The target is nuclear transport factor 2 from Mesangiospermae.

Target sequence: MDADAVAKAFVEHYYRTFDTNRPALVSLYQDGSMLTFEGQQFLGAAAIAGKLGSLPFAQCHHDINTVDCQPSGPQGGMLVFVSGSLRTGPDEHPLKFSQMFQLLPAGGNFYVQNDMFRLNYG

Starting nanobody, numbered sequentially along the chain: QVQLQESGGGLVQAGGSLRLSCTTSGFTSKYGWVSWFRQAPGEEREFVGAINTGTGYTDYADSVKGRFTISRDNAKNTFYLQMNSLKTEDTAVYYCAAKDSLAGSWETEIVYWGQGTQVTVSS

This is the structural model for those sequences.
């Protein structure tokens, strides 16, 4: 079993979708999902998709530096911790970030139960 | 080209056991899902259980939990559904399906389906 490969495939999918088709991210979340974005909390797929869609990231590119993964509880979940940088336009300086996902399995899918995003300067 | 072929269906008495096989060819994903679904006449297709091909995690519908077990044999590229303590309500066509994505709908992602195998449980 190769949990690291699963985590890296999820991270690749998430940020590709974020950068190229952000509204599609709604399908990764459920009604019980929570996003904390720079200290602000959003509950449920609709609220989370609304927040992500409102971000002023017109041309967005994530460059992923690290991906760590470990088991999350007895239900087959995974914690995925990401660090990297983010450009919001071609003339913008990269912004360093960290993001944690808790993935839970259901019905032959992983979904994001918890999501925490922080720019790494405060 | 990815192909899935189910086998092992048949007629069995209530309380009995049956093992279904899903032989895969061309499916090489280490991080996908292989799932079993079933459909009784006049009903919508119902999720039975799944195995993640990367982690080996298995999950089951409540109606079969404790009675059905999914396993795999990597050397034979085959996934199994062991069905114990069968009930007449388990009568259905059973399908195996595979998807190469970790998330997203079984309806909207690229999904490969087998042809189905009939399981009939008599009282």
């Amino acid at each position: 079993m190769d949990a690291d490969a699963v985590a890296k495939a999820f991270v690749e999918h998430y940020y590709r979708t974020f950068d190229t088709n952000r509204p599609a991210l709604v399908s990764l979340y459920q009604d019980g999902s929570m996003l904390t974005f720079e200290g602000q909390q959003f509950l449920g797929a609709a609220a989370i998709a609304g927040k992500l869609g409102s971000l002023p990231f017109a041309q967005c590119h994530h460059d992923i530096n690290t991906v760590d993964c470990q088991p999350s509880g007895p239900q087959g979940g995974m914690l995925v911790f990401v660090s990297g940088s983010l450009r919001t336009g071609p003339d913008e300086h990269p912004l360093k970030f960290s993001q944690m996902f808790q993935l839970l399995p259901a019905g032959g899918n992983f979904y994001v139960q918890n999501d925490m995003f922080r720019l790494n300067y405060g | 080209q990815v192909q899935l072929q189910e086998s092992g269906g048949g007629l069995v008495q209530a309380g009995g056991s049956l093992r279904l096989s899903c032989t895969t060819s061309g499916f090489t994903s280490k991080y996908g899902w292989v799932s079993w679904f079933r459909q009784a006449p006049g009903e919508e297709r119902e999720f039975v259980g799944a195995i993640n091909t990367g982690t080996g995690y298995t999950d089951y519908a409540d109606s079969v939990k404790g009675r059905f077990t999914i396993s795999r044999d990597n050397a034979k590229n085959t996934f199994y559904l062991q069905m114990n303590s069968l009930k007449t309500e388990d009568t259905a066509v059973y399908y195996c399906a595979a998807k190469d994505s970790l998330a997203g709908s079984w309806e909207t992602e690229i999904v490969y389906w087998g042809q189905g195998t009939q399981v009939t449980v008599s009282s």

All structures and binding effects described here are computed predictions, not measurements.

## Mutant 1: Y31T

Problem: What does Y31T, in CDR1, do to the starting nanobody?

Solution: It is predicted to improve binding, and the mutant becomes the working design. Tyrosine rests against the target's helical residues V6 and A9. Threonine keeps both contacts and adds A5, so it may fit the helix more closely in this design.

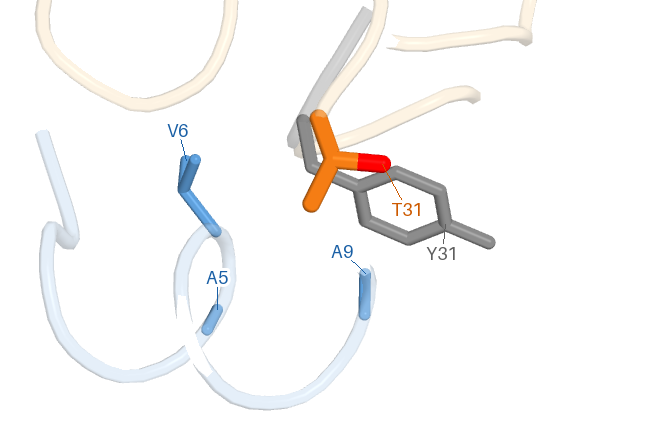
Y31T beside target A5, V6 and A9, with the old side chain gray, the new one orange and target residues blue. These views use one predicted model apiece and draw its polar contacts as dashes; only those that persist from model to model count as bonds in the text.

## Mutant 2: G54L

Problem: How does G54L, in CDR2, affect binding?

Solution: Predicted affinity decreases sharply, so glycine stays. Its backbone hydrogen-bonds to the backbone of target D2, whereas the leucine mutant cannot be placed reliably on the target. Such a close approach may leave no room for a bulky side chain.

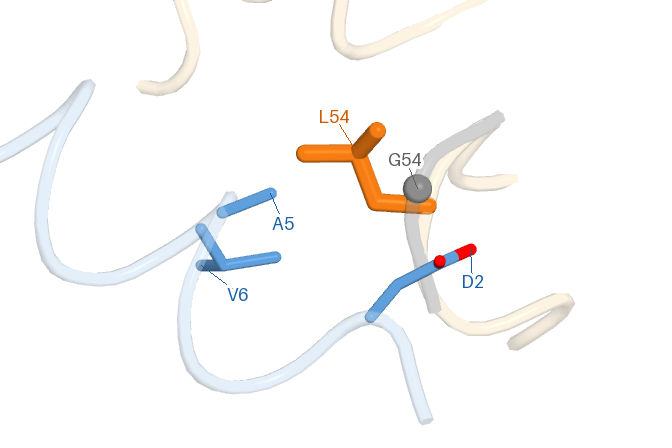
G54L with target D2, A5 and V6.

## Mutant 3: L102V

Problem: L102V shortens a hydrophobic side chain in CDR3. What follows?

Solution: The mutation is expected to enhance affinity and is kept. Valine gives up leucine's contact with target V6 but retains A9, F10 and F110, including the backbone hydrogen bond to F110. Binder A103 now meets target F10, suggesting that the smaller residue lets the loop settle against this nonpolar patch.

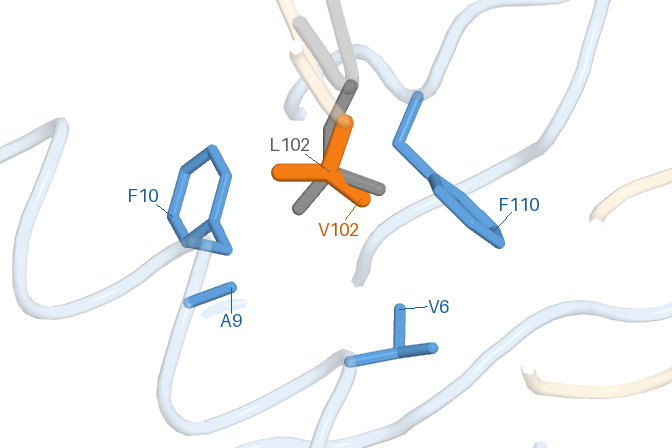
L102V with target V6, A9, F10 and F110.

## Mutant 4: T55L

Problem: What is the effect of T55L in CDR2?

Solution: Predicted affinity is about the same, and threonine stays. Both residues touch target A3 and V6, and leucine also reaches M78. Binder N52 gains target F110, while binder Y57 trades target Q75 for packing and a hydrogen bond at G77. The added contacts bring no evident benefit.

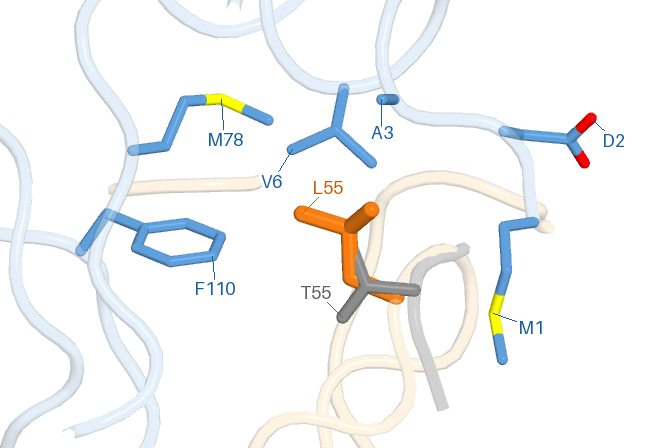
T55L with nearby target residues, including A3, V6 and M78.

## Mutant 5: E109D

Problem: E109D shortens an acidic side chain in CDR3. How does the mutant fare?

Solution: Predicted affinity increases, and E109D joins the working design. Neither residue has a lasting contact with the target, so the effect is presumably indirect. Binder N52 gains target F110, binder D59 gains P105 and A106, and binder Y57 loses Q75 and P105. These shifts do not clearly explain the gain.

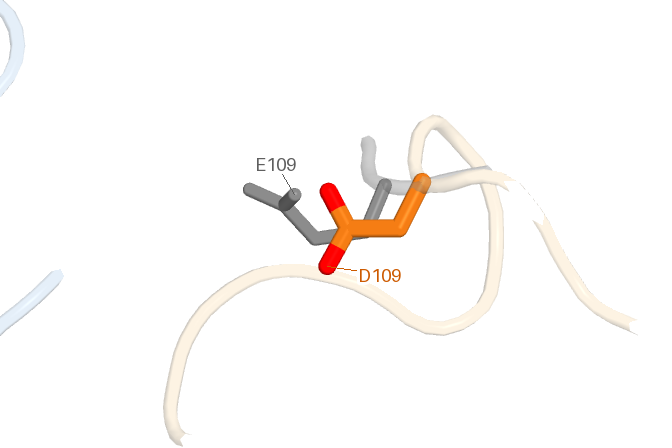
E109D, with no target residue near enough to draw.

## Mutant 6: Y57V

Problem: What happens when Y57V replaces an aromatic ring in CDR2?

Solution: The change is predicted to improve binding and is carried forward. Tyrosine lies against target G76, G77 and F110, and valine against G76, P105 and F110. A compact nonpolar group may suit the proline and phenylalanine rings better. The gain comes even though binder D59 loses target A106 and binder K99 loses its hydrogen bond to the target G108 backbone.

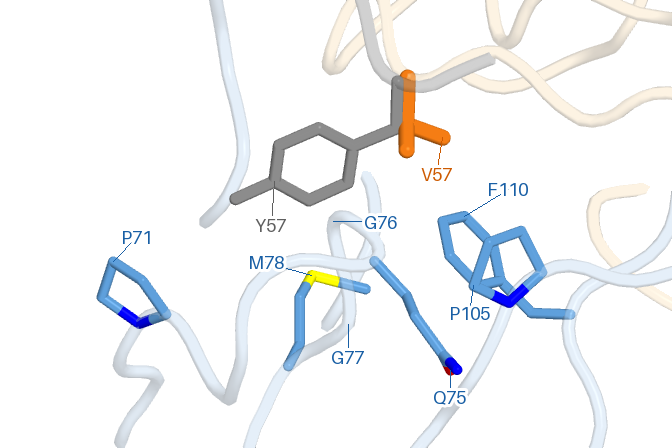
Y57V with surrounding target residues, including G76, G77, P105 and F110.

## Mutant 7: S105L

Problem: How does the working design respond to S105L in CDR3?

Solution: This mutation is expected to reduce affinity and is set aside. Serine only grazes target N109, and leucine only grazes target S27. Leucine may find nowhere to bury its nonpolar surface, though such faint contacts explain little.

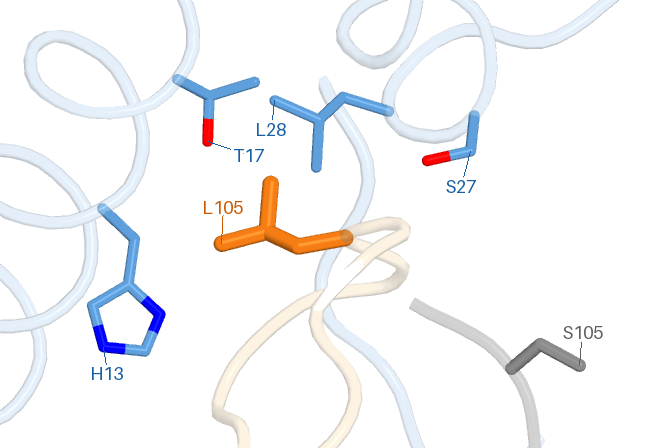
S105L near target H13, T17, S27 and L28, with the old binder laid onto the new pose.

## Mutant 8: A103N

Problem: A103N introduces an amide into CDR3. What is the result?

Solution: It is predicted to impair binding severely, so alanine stays. Alanine sits against target F10, but with asparagine no dependable binding pose emerges. A plausible reason is the cost of pressing a polar amide against a hydrophobic ring.

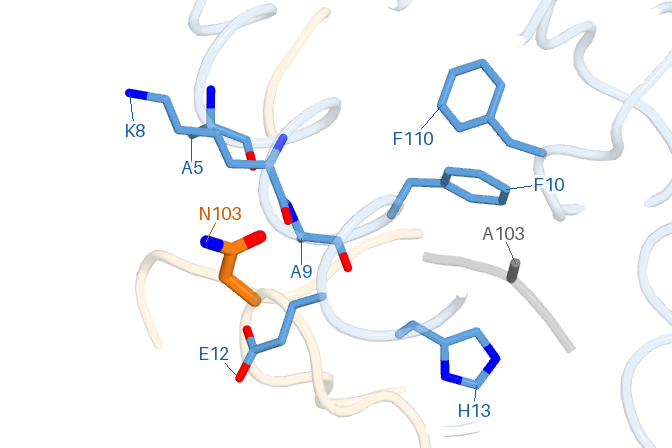
A103N laid onto the earlier design's pose, near target residues including A9, F10, H13 and F110.

## Mutant 9: T31Y

Problem: What does T31Y, restoring the starting residue in CDR1, do now?

Solution: Predicted affinity hardly changes, and threonine is retained. Tyrosine keeps target V6 and A9 but loses A5, and binder A103 loses target F10. Threonine's earlier advantage therefore seems to depend on the rest of the binder, and the A5 contact alone cannot account for it.

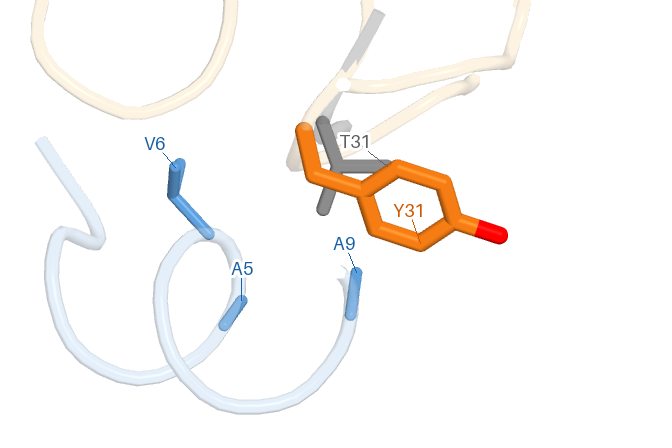
T31Y with target A5, V6 and A9.

## Mutant 10: V102T

Problem: V102T exchanges a methyl group for a hydroxyl in CDR3. How does binding respond?

Solution: Predicted affinity decreases steeply, and valine stays. Valine contacts target A9, F10 and F110 and pairs with the F110 backbone, while the threonine mutant has no reliable pose. Since the two residues are similar in shape, burying a hydroxyl in this nonpolar patch is the likely penalty.

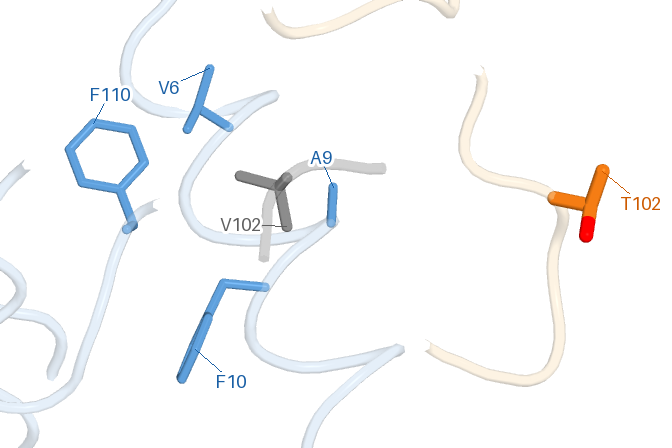
V102T laid onto the earlier design's pose, with target V6, A9, F10 and F110.

## Mutant 11: G104Q

Problem: What comes of adding a side chain to CDR3 through G104Q?

Solution: It is expected to reduce affinity greatly and is not kept. The glycine backbone hydrogen-bonds to target N109, whereas glutamine holds no stable contact. The binder shifts, and its V102 loses target A9. The loop may need glycine's small size or backbone freedom.

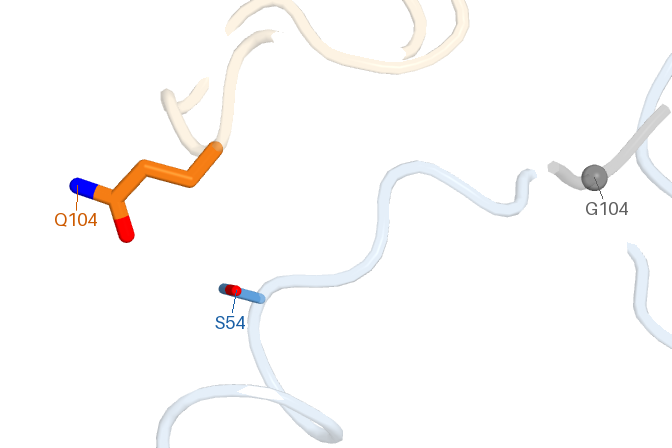
G104Q with target S54, the old binder laid onto the new pose.

## Mutant 12: W106Y

Problem: How does W106Y, an aromatic exchange in CDR3, compare with the working design?

Solution: Binding is predicted to be much the same, so tryptophan remains. Both residues lie against target G108 and hydrogen-bond to its backbone. Tyrosine lacks tryptophan's bond to the G107 backbone, but binder framework residue F47 gains contact with target G108, which may compensate.

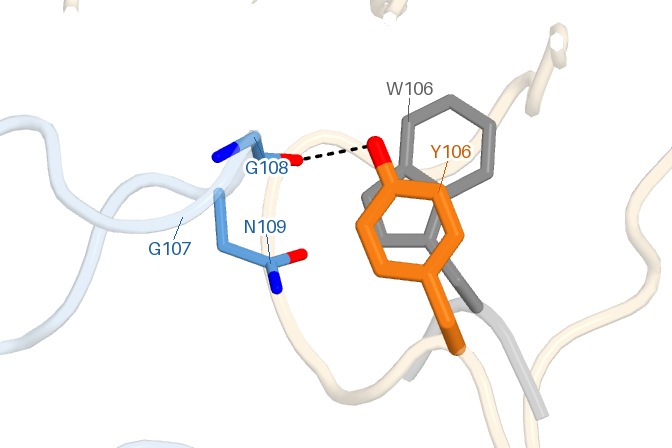
W106Y with target G107, G108 and N109.

## Mutant 13: G56M

Problem: What effect does G56M have in CDR2?

Solution: It is expected to leave affinity about unchanged and is not adopted. Glycine just brushes target M1, and methionine makes no persistent contact. The new side chain probably points into solvent.

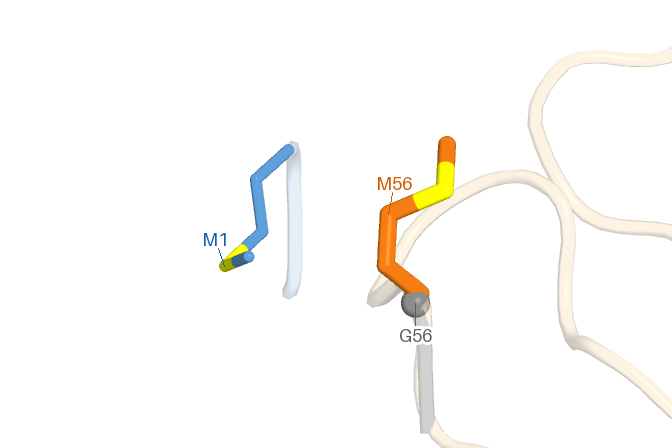
G56M with target M1.

## Mutant 14: W33L

Problem: W33L swaps an aromatic residue in CDR1 for an aliphatic one. What happens?

Solution: The mutation is predicted to impair binding strongly, and tryptophan stays. Its rings span target P105, G108, N109 and F110, while the leucine mutant's placement is uncertain. Leucine is probably too small to cover this stretch.

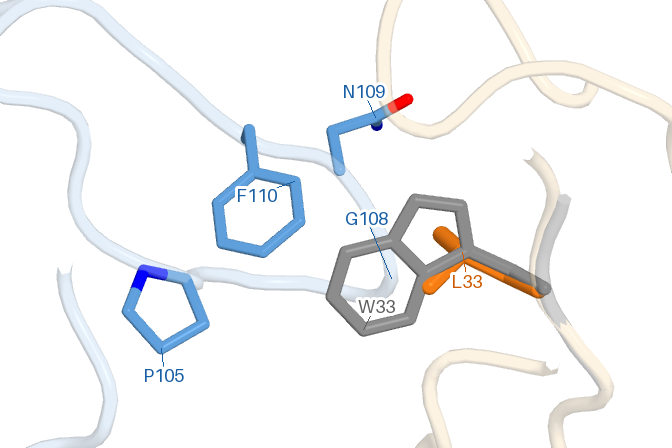
W33L laid onto the earlier design's pose, with target P105, G108, N109 and F110.

## Mutant 15: A103V

Problem: How does A103V, in CDR3, fare?

Solution: Predicted affinity holds roughly level, so alanine remains. Valine extends the contact with target F10 to H13, L28 and F110, and binder K99 regains its bond to the target G108 backbone. However, binder V102 loses its backbone hydrogen bond with target F110, possibly cancelling the gains. Tolerance of valine suggests that asparagine's difficulty is more polarity than size.

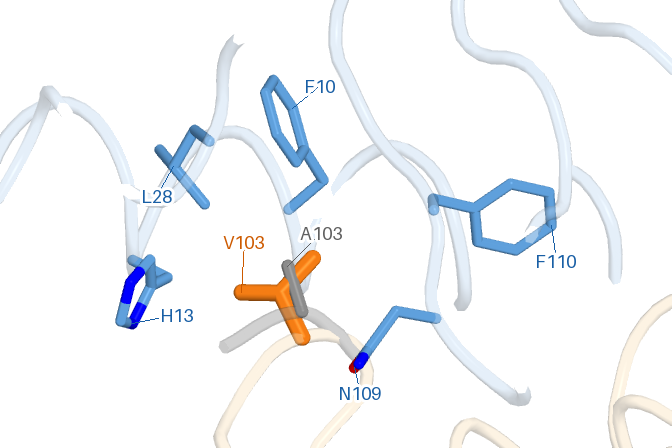
A103V with target F10, H13, L28, N109 and F110.

## What the target wants

The best design carries Y31T+Y57V+L102V+E109D, and its predicted binding is far better than that of the starting nanobody.

Final sequence: QVQLQESGGGLVQAGGSLRLSCTTSGFTSKTGWVSWFRQAPGEEREFVGAINTGTGVTDYADSVKGRFTISRDNAKNTFYLQMNSLKTEDTAVYYCAAKDSVAGSWETDIVYWGQGTQVTVSS

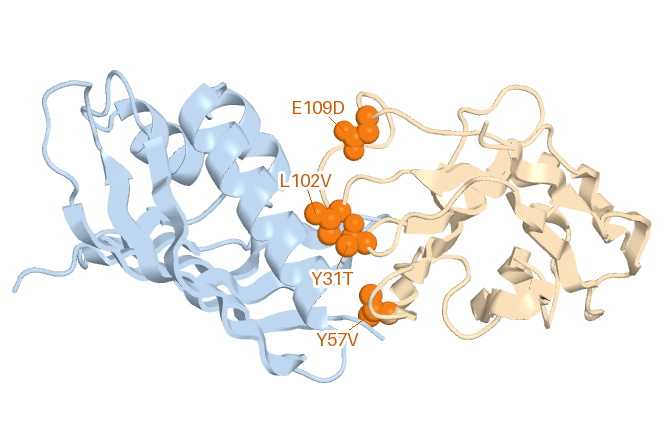
The final complex, with the target pale blue, the binder pale orange and side chains that differ from the start as orange spheres.

The predictions favor a binder that covers both the target helix around V6, A9 and F10 and the target segment from P105 to F110. Compact nonpolar side chains suit this surface: valine at binder positions 57 and 102, and alanine or valine at 103. The broad rings of binder W33 appear central, while either tryptophan or tyrosine at binder position 106 can hydrogen-bond to the target loop. Aspartate is favored over glutamate at binder position 109 for unclear reasons, and threonine's advantage at 31 depends on context.

The predictions also favor glycine at binder positions 54 and 104, where the backbone makes the hydrogen bonds. They argue against bulky side chains at those two sites, polar ones at 102 or 103, and leucine at 33 or 105.